# Reshaping an antibody against Pks11

Let's begin with the surface our antibody covers. It is a largely helical patch on the actinomycete alpha-pyrone synthesis polyketide synthase-like protein Pks11, where acidic side chains and arginines lie among small residues such as alanine and glycine.

Here is the target: MAVLGTRSRLYPDSARLMGWDVRETGLRIVLGADVPDLVEANVRADVDEFLAGHEMVRGDVAFWVAHPGGPKVLEALQSSLDVDREALRLTWNSLERVGNLSSASVLHVLADTLRERPPAAGSRGVLLAMGPGFCLECVLLEAR

And here is the starting antibody Fv: VH: QITLKESGPTLVKPTQTLTLTCTFSGFSLDEFGLVMSWIRQPPGKALEWLASIYSSDVKLYNPSLKSRLTVTKDTSKNQVVLTMTNMDPVDTATYYCARMRRSAFDYWGQGTLVTVSS VL: DIQMTQSPSSLSTSVGDRVTITCRASQDVRKFLAWYQQKPGKAPKLLIYDATKLQSGVASRFSGSGSGTDFTFTISSLQPEDVATYFCQQSWYLPFTFGQGTKLEIK

Computed backbone of the complex, before any changes:
């Protein structure tokens, strides 16, 4: 698996949308109620611009590795990117199994992809991660 | 209120280079995710997408015309410029600038007819 | 390139009638299909985006449906000001491509 490019986008005035809740059992990630709306408003444009920089459109993307940020966030990603649930099945499975582990969660989904649904050699995919800021990270991947 | 206006020559001779400017107001290309595009319409024919330019200066071109097209922007002047080389009579068309949002062209200029003839 | 085929090529009907225009893409374009209205000598006007979503400021008598390769545009009750050419456009593949249009007239 090769990385062909990366891009980060920080969304203005959105820092409060992701944080941690301190508990006796450790830190629990907390997503603000507005994160799905922010995804609906911005993520299509961010991903399209990222892909355009590599002379690609969403139709050229063979696989997706997305952050399991909660059911409403995943639904918003599917709607925004027109990606069906099957394309994000491993992200949904990770959410059900282990929940949202912040940015580390997307690396678990990547590992699951390589093990359970290895993409065809030469095909390209997009990894999407979200983090404090609030920010979106896009990574263009090529299967080897 | 959002407005777009194309300006440039209306008559060009074969082999010359066409340069068109789109001047817009009511929004800034600094707004992330906005895309300015050029589309043309030959008389009586379907629209043809030519090029798009993003706020980040990323550019997309129609592959069949890519070697002849250059799109640039000047964000401080709210302008996008299209250059098309080696013009031919088949390139006679109305040229539009348009804003792309949500994968559709939501605002268009009035268009400028460019005639290519000797 | 993705071919966008519209049917019919022209249509003549009466004020108040329901109008249906179809658009077929040569490949699956998901829901990334827009509908435009263009009157003679004027720029196109966006009516529908993402196959089904009404653009702000557009009359509710206009609607769209479909996904994949088969899409439908509907005017629920034709008005005199709706005389125009209508066409679809896909944005899932490069180059972005447009249908050749359906000319709508009043009887």
């Amino acid at each position: 698996m090769a990385v062909l490019g990366t891009r980060s986008r920080l969304y203005p005035d959105s820092a409060r949308l992701m944080g941690w809740d301190v508990r006796e059992t450790g830190l629990r990630i907390v997503l603000g109620a507005d994160v799905p709306d922010l995804v609906e408003a911005n993520v299509r444009a961010d991903v399209d611009e990222f892909l355009a920089g590599h002379e690609m459109v969403r139709g050229d993307v063979a696989f997706w590795v997305a952050h399991p940020g909660g059911p409403k966030v995943l639904e918003a990603l599917q709607s925004s990117l027109d990606v069906d649930r099957e394309a994000l099945r491993l992200t949904w499975n990770s959410l059900e199994r282990v929940g949202n582990l912040s940015s580390a969660s997307v690396l678990h989904v990547l590992a699951d992809t390589l093990r359970e649904r290895p993409p065809a050699a030469g095909s390209r995919g997009v990894l999407l991660a979200m983090g404090p800021g609030f920010c979106l990270e896009c990574v263009l991947l090529e299967a080897r | 209120q959002i407005t777009l206006k194309e300006s440039g020559p209306t008559l060009v001779k074969p082999t010359q280079t066409l340069t068109l400017t789109c001047t817009f107001s009511g929004f800034s290309l600094d707004e992330f995710g906005l895309v300015m595009s050029w589309i043309r319409q030959p008389p009586g024919k379907a629209l043809e997408w030519l090029a798009s330019i993003y706020s980040s200066d990323v550019k997309l071109y129609n592959p069949s015309l890519k070697s002849r097209l250059t799109v640039t922007k000047d964000t401080s002047k709210n302008q996008v410029v299209l250059t098309m080389t080696n013009m031919d009579p088949v390139d006679t068309a109305t040229y539009y600038c348009a804003r792309m949002r949500r994968s559709a062209f939501d605002y268009w200029g009035q268009g400028t007819l460019v005639t290519v003839s000797s | 390139d993705i071919q966008m085929t519209q049917s019919p090529s022209s249509l003549s009907t009466s004020v108040g009638d329901r109008v249906t225009i179809t658009c077929r893409a040569s490949q699956d374009v998901r829901k990334f299909l827009a509908w435009y209205q263009q009157k003679p000598g004027k720029a196109p006007k966006l009516l529908i985006y993402d196959a089904t979503k009404l653009q702000s400021g557009v009359a509710s008598r206009f609607s769209g449906s479909g996904s994949g390769t088969d899409f439908t545009f509907t005017i629920s009750s034709l008005q005199p000001e709706d005389v125009a050419t209508y066409f679809c456009q896909q944005s899932w593949y490069l180059p972005f491509t447009f249908g050749q249009g359906t000319k709508l007239e009043i009887k």

Every structure we discuss is a model, and every binding outcome is computed rather than measured. Numbering runs sequentially along each chain, and antibody residues are labelled heavy or light. Each variant is built on, and compared with, the best design so far, which we call the incumbent.

## Heavy Ser56Asp + light Leu94Tyr

Heavy Ser56 hydrogen-bonds to target Glu49 through both backbone and side chain, while light Leu94 rests against target Val57. The variant's predicted interaction loses strength against the starting design, which stays. No reliable pose emerges, so we cannot read new contacts. Aspartate may repel Glu49, but either mutation could be responsible.

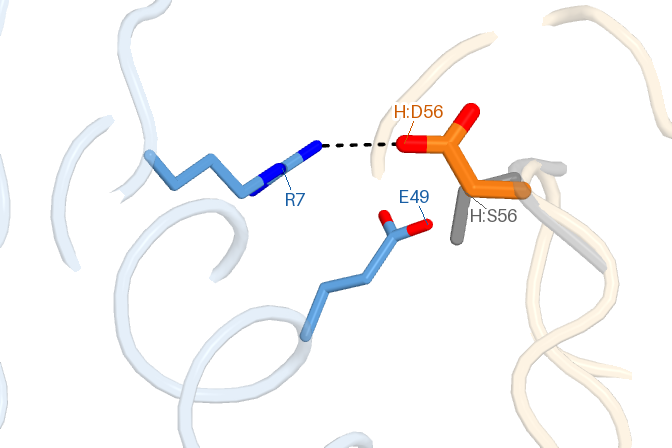
Heavy Ser56Asp is shown near target Arg7 and Glu49, with the old side chain gray, the new one orange and target residues blue. These views use one predicted model apiece and draw its polar contacts as dashes; the discussion ignores those that don't recur across predictions.

## Heavy Lys59Phe

Heavy Lys59, in CDR-H2, only grazes target Ala52. With phenylalanine here, modelled engagement likely intensifies, and we have a new incumbent. The ring also just grazes Ala52, so direct contact does not explain the gain. Perhaps it changes how the loop sits.

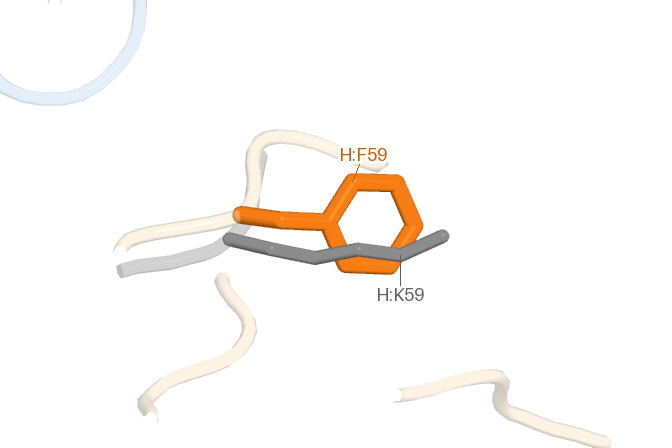
This is heavy Lys59Phe, with no target residue near enough to draw.

## Heavy Val35Thr + heavy Phe59Lys

Heavy Val35 has no lasting target contact, and heavy Phe59 skims target Ala52. This binder is predicted to underperform the incumbent, so we keep valine and phenylalanine. Neither position changes its contacts, but heavy Ser103 loses a hydrogen bond to target Arg44. Undoing the earlier gain is a plausible cause, though the threonine may contribute.

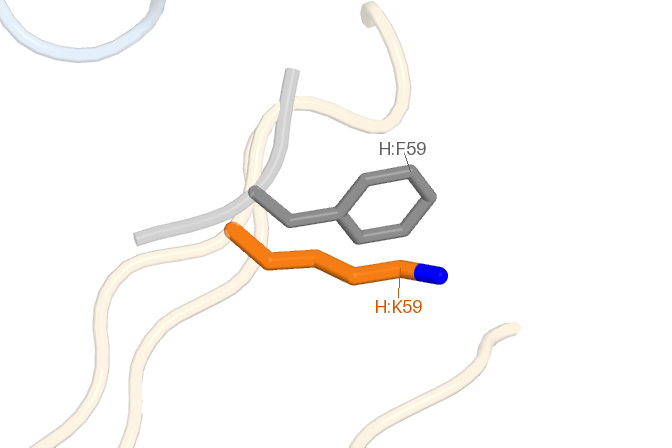
Heavy Phe59Lys appears alone, as the target's residues are too distant to include.

## Light Phe32Tyr + light Tyr93Phe

Light Phe32 lies against target Arg44, Arg58 and Asp82, and light Tyr93 against target Gly59. For predicted binding, the pair is inconsequential, and the incumbent stays. Both rings keep their partners, and light Tyr32 adds a hydrogen bond to Arg58. Elsewhere, heavy Ser56 bonds to target Arg7 and heavy Val58 reaches target Glu49. The rings may matter more than their hydroxyls.

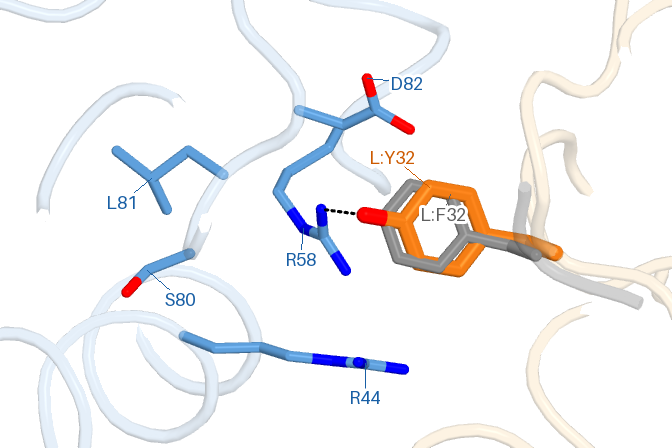
Light Phe32Tyr is drawn among target Arg44, Arg58, Ser80, Leu81 and Asp82.

## Heavy Leu60Glu

Heavy Leu60 leans on target Ala52 and Glu55. The computed interaction loses a great deal of strength, and leucine stays. The modelled pose is too uncertain to interpret, but we can suspect a double cost: losing nonpolar contact and placing a negative charge beside Glu55.

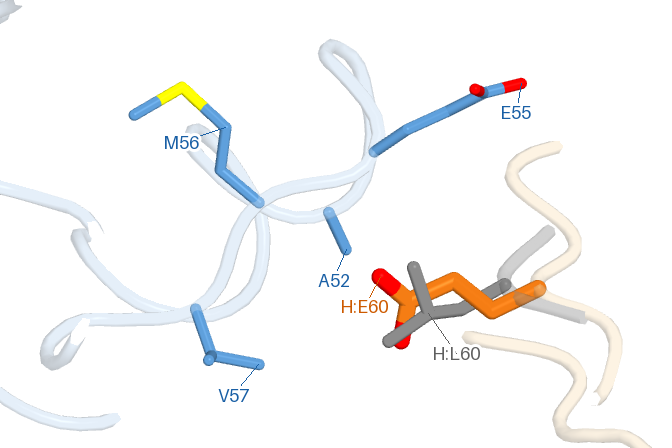
Here is heavy Leu60Glu with target Ala52, Glu55, Met56 and Val57.

## Heavy Phe32His + heavy Val58Ile

Heavy Phe32, in CDR-H1, touches target Arg9, Asn42, Ala45 and Asp46, while heavy Val58 covers target Ala52 and Gly53. Predicted engagement likely intensifies, and both mutations join the incumbent. Histidine gives up Ala45 but hydrogen-bonds to Arg9, Asn42 and Asp46 while still nestling against them. Isoleucine extends its contact to target Glu49. A polar ring plausibly suits those polar neighbours, although we cannot divide the credit.

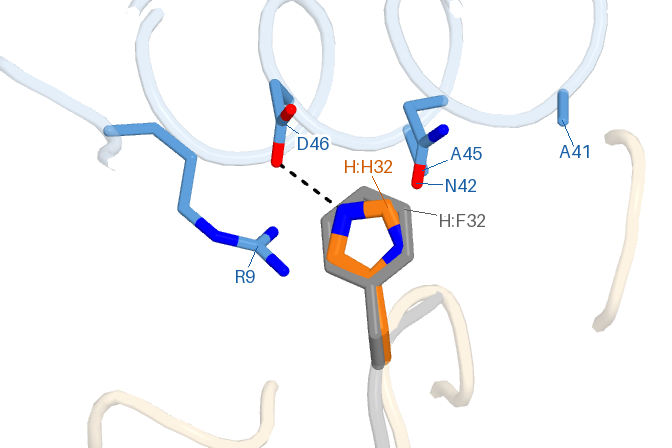
Heavy Phe32His is shown with target Arg9, Ala41, Asn42, Ala45 and Asp46.

## Heavy Tyr54Trp

Heavy Tyr54 lies over target Glu49 and Ala52, on a helix. The tryptophan binder is expected to match the incumbent, so we retain tyrosine. The larger ring touches the same residues, while heavy Ser56 loses its backbone hydrogen bond to Glu49 and heavy Ser103 its bond to target Arg58. Extra ring surface might offset those losses.

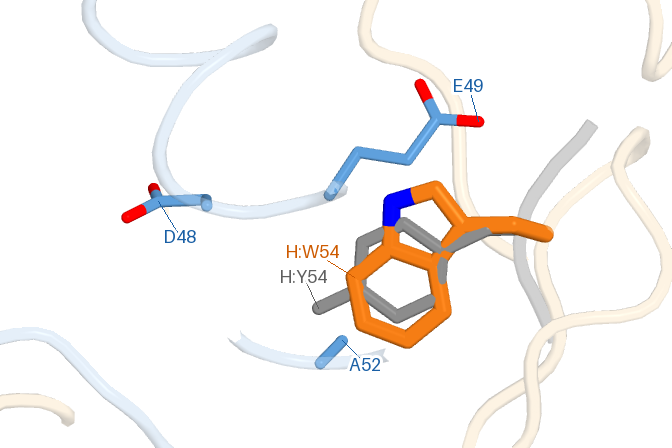
We see heavy Tyr54Trp beside target Asp48, Glu49 and Ala52.

## Heavy Ile58Phe

Heavy Ile58 contacts target Glu49, Ala52 and Gly53. The mutation makes little difference to computed binding, and isoleucine stays. Phenylalanine also reaches target Arg7, and heavy Ser55 and Ser56 gain contacts with Glu49. However, heavy His32 loses its hydrogen bond to target Asn42, and light Arg30 its bond to the backbone of target Asp82. Gains and losses may cancel.

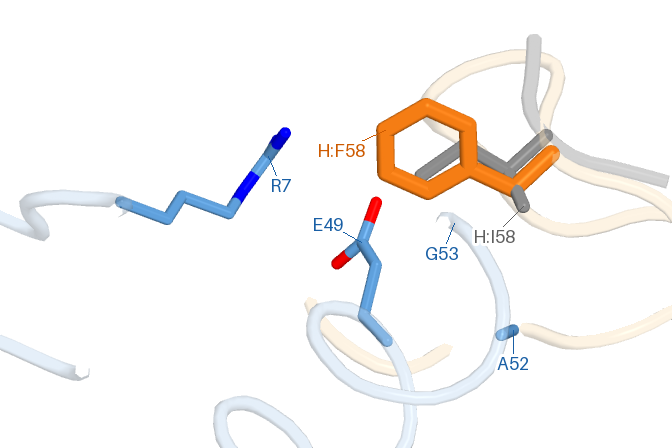
Heavy Ile58Phe appears with target Arg7, Glu49, Ala52 and Gly53.

## Heavy Gly33Thr

Heavy Gly33 makes only glancing contact with target Ala45. The variant's predicted interaction is far weaker than the incumbent's, so glycine remains. Threonine presses against Ala45, and neighbouring heavy His32 loses its packing with target Asn42. A branched side chain probably crowds this spot or distorts the loop.

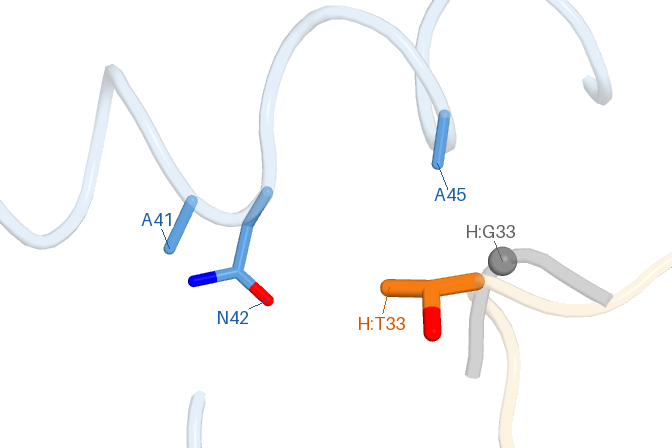
This view shows heavy Gly33Thr and target Ala41, Asn42 and Ala45.

## Heavy His32Asp

Heavy His32 both touches and hydrogen-bonds to target Arg9, Asn42 and Asp46. With aspartate, modelled engagement likely fades, and we keep histidine. A salt bridge to Arg9 replaces the whole network. That seems a poor trade, especially with acidic Asp46 nearby.

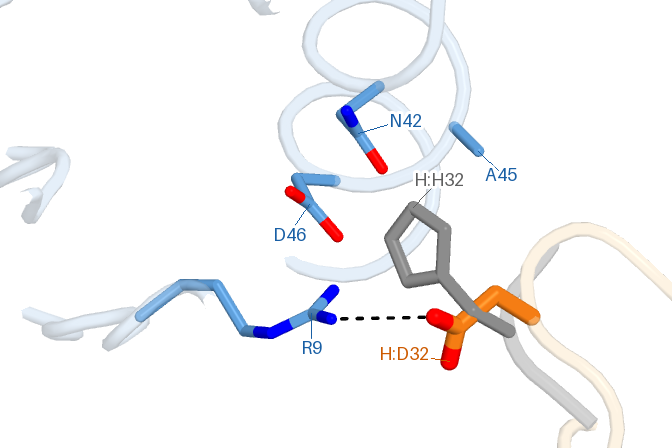
Heavy His32Asp is drawn with target Arg9, Asn42, Ala45 and Asp46.

## Light Trp92His

Light Trp92, in CDR-L3, sits against target Arg58 and Gly59, with a backbone-to-backbone hydrogen bond to the glycine. The histidine binder is predicted to outbind the incumbent and takes its place. Those contacts all persist, and light Lys31 now lies near the similarly charged target Arg44, which hardly explains a gain. The smaller, more polar ring may simply be easier to accommodate.

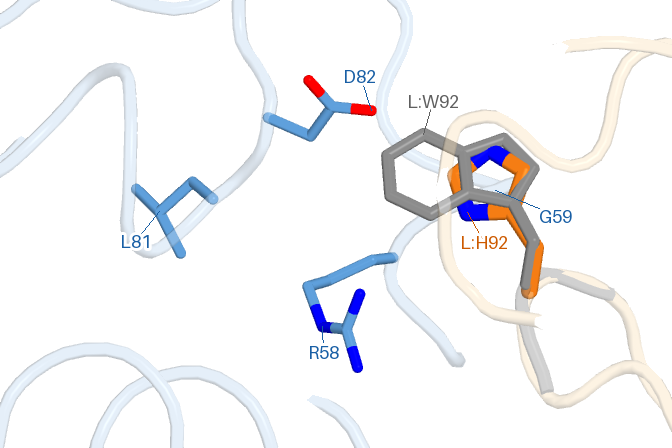
Here is light Trp92His with target Arg58, Gly59, Leu81 and Asp82.

## Light Arg30His

Light Arg30, in CDR-L1, touches target Asp82 and hydrogen-bonds to its backbone. For predicted binding, the mutation is about neutral, and arginine stays. Histidine keeps these contacts and adds a hydrogen bond to the aspartate's side chain, perhaps making up for the lost positive charge.

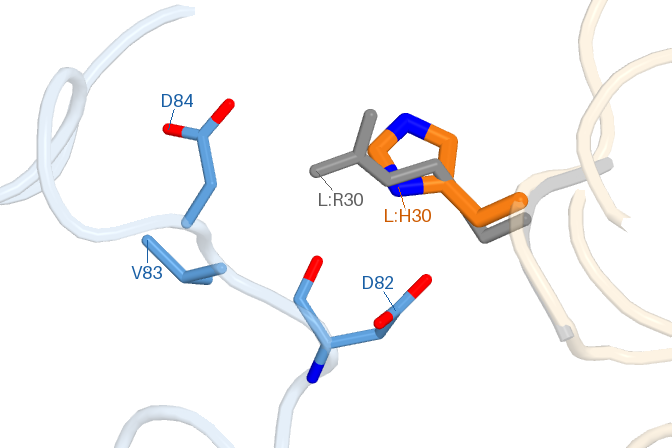
Light Arg30His appears beside target Asp82, Val83 and Asp84.

## Light Leu94Trp

Light Leu94 meets target Val57 in a loop. The variant's computed interaction loses strength against the incumbent, so we retain leucine. Tryptophan still meets Val57 and finds no new partner, suggesting that its bulk fits this small nonpolar spot less well.

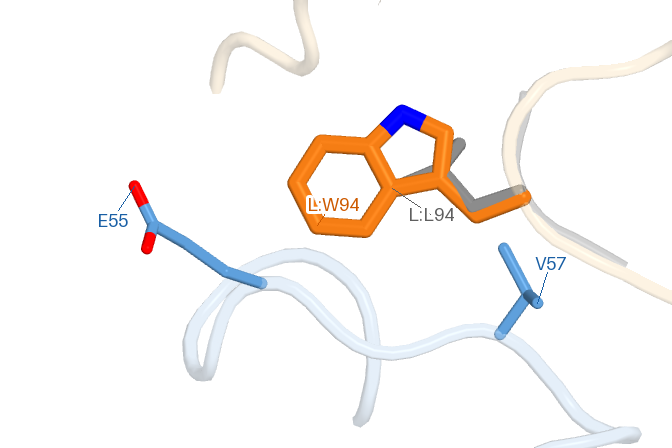
We see light Leu94Trp with target Glu55 and Val57.

## Heavy Tyr54Phe

We return to heavy Tyr54, over target Glu49 and Ala52. With phenylalanine, predicted engagement likely remains steady, and the incumbent stands. The ring keeps both partners and also touches target Asp48. Since all three aromatics perform similarly, the hydroxyl looks dispensable.

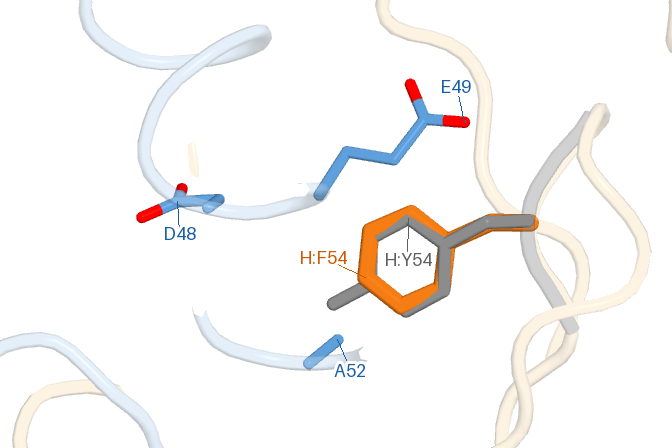
Heavy Tyr54Phe is shown alongside target Asp48, Glu49 and Ala52.

## Light Arg30Tyr + light Leu94His

Light Arg30 contacts target Asp82 and bonds to its backbone, while light Leu94 touches target Val57. This binder is expected to underperform the incumbent by a wide margin, and neither mutation is kept. Tyrosine stays against Asp82 but loses the hydrogen bond, and histidine sets a polar ring against Val57. Both could hurt, and we cannot separate their effects.

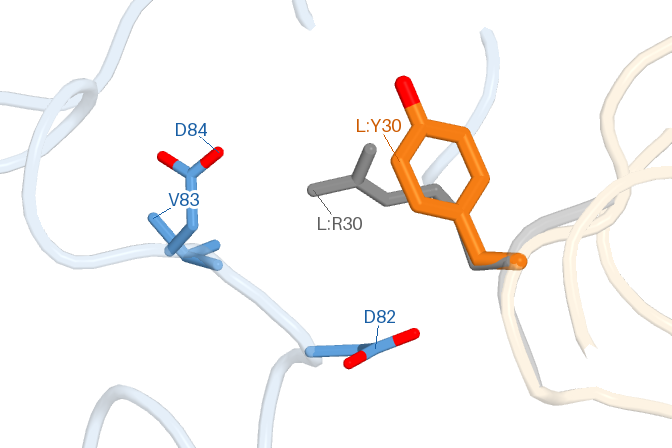
This view shows light Arg30Tyr and target Asp82, Val83 and Asp84.

## Heavy Ser103Gln

Heavy Ser103, in CDR-H3, hydrogen-bonds to target Arg44 and Arg58. For modelled binding, the mutation is harmful, and serine stays. Glutamine loses those bonds and merely brushes target Asp48 and Arg58. It is probably too long to put its polar group where the hydroxyl sits.

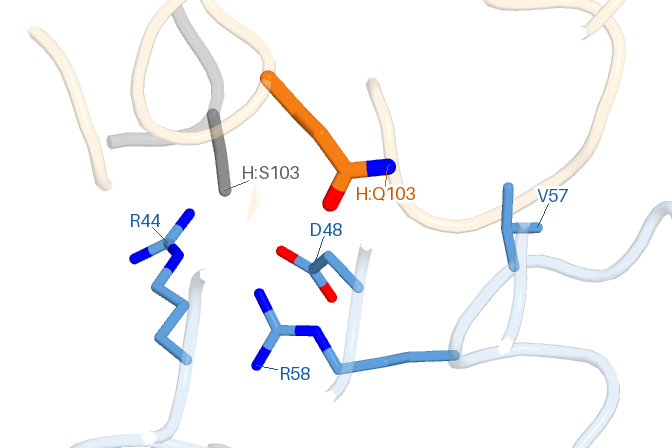
Heavy Ser103Gln is drawn among target Arg44, Asp48, Val57 and Arg58.

## Heavy Phe32His + heavy Val58Ile + heavy Lys59Phe + light Trp92His

These mutations make up our best design overall. It is predicted to bind far better than the start, and its interface is modelled with confidence.

Here is its sequence: VH: QITLKESGPTLVKPTQTLTLTCTFSGFSLDEHGLVMSWIRQPPGKALEWLASIYSSDIFLYNPSLKSRLTVTKDTSKNQVVLTMTNMDPVDTATYYCARMRRSAFDYWGQGTLVTVSS VL: DIQMTQSPSSLSTSVGDRVTITCRASQDVRKFLAWYQQKPGKAPKLLIYDATKLQSGVASRFSGSGSGTDFTFTISSLQPEDVATYFCQQSHYLPFTFGQGTKLEIK

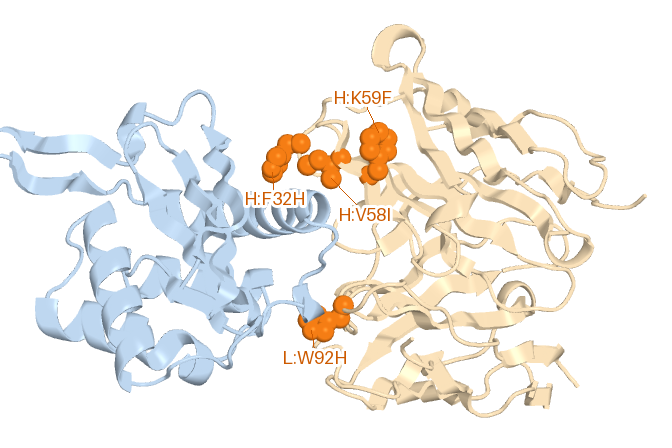
The whole final complex shows the target in pale blue, the binder in pale orange and the side chains that differ from the start as orange spheres.

So what does this target want? At its Arg9, Asn42 and Asp46 cluster, the predictions favor heavy His32, a hydrogen-bonding ring whose gain comes jointly with heavy Ile58, and tiny heavy Gly33 next door. From target Glu49 to Glu55, they favor nonpolar cover: an aromatic at heavy 54, isoleucine or phenylalanine at heavy 58, and leucine at heavy 60. Heavy Ser56 adds hydrogen bonds there, and heavy Lys66, never varied, adds a salt bridge.

Target Arg44 and Arg58 are met by short, polar heavy Ser103 and an aromatic at light 32, with the unvaried light Asp50 pairing with Arg44. Target Val57 is best served by light Leu94, and target Asp82 by arginine or histidine at light 30, either of which bonds to its backbone. The predictions also favor heavy Phe59 and light His92, for reasons the contacts leave open.

They disfavor acidic side chains near the target's own acids, longer or bulkier residues at heavy 33 and 103, and rings at light 94. And on this surface, an extra hydrogen bond or salt bridge is no guarantee of better predicted binding, so always ask what the mutation gives up.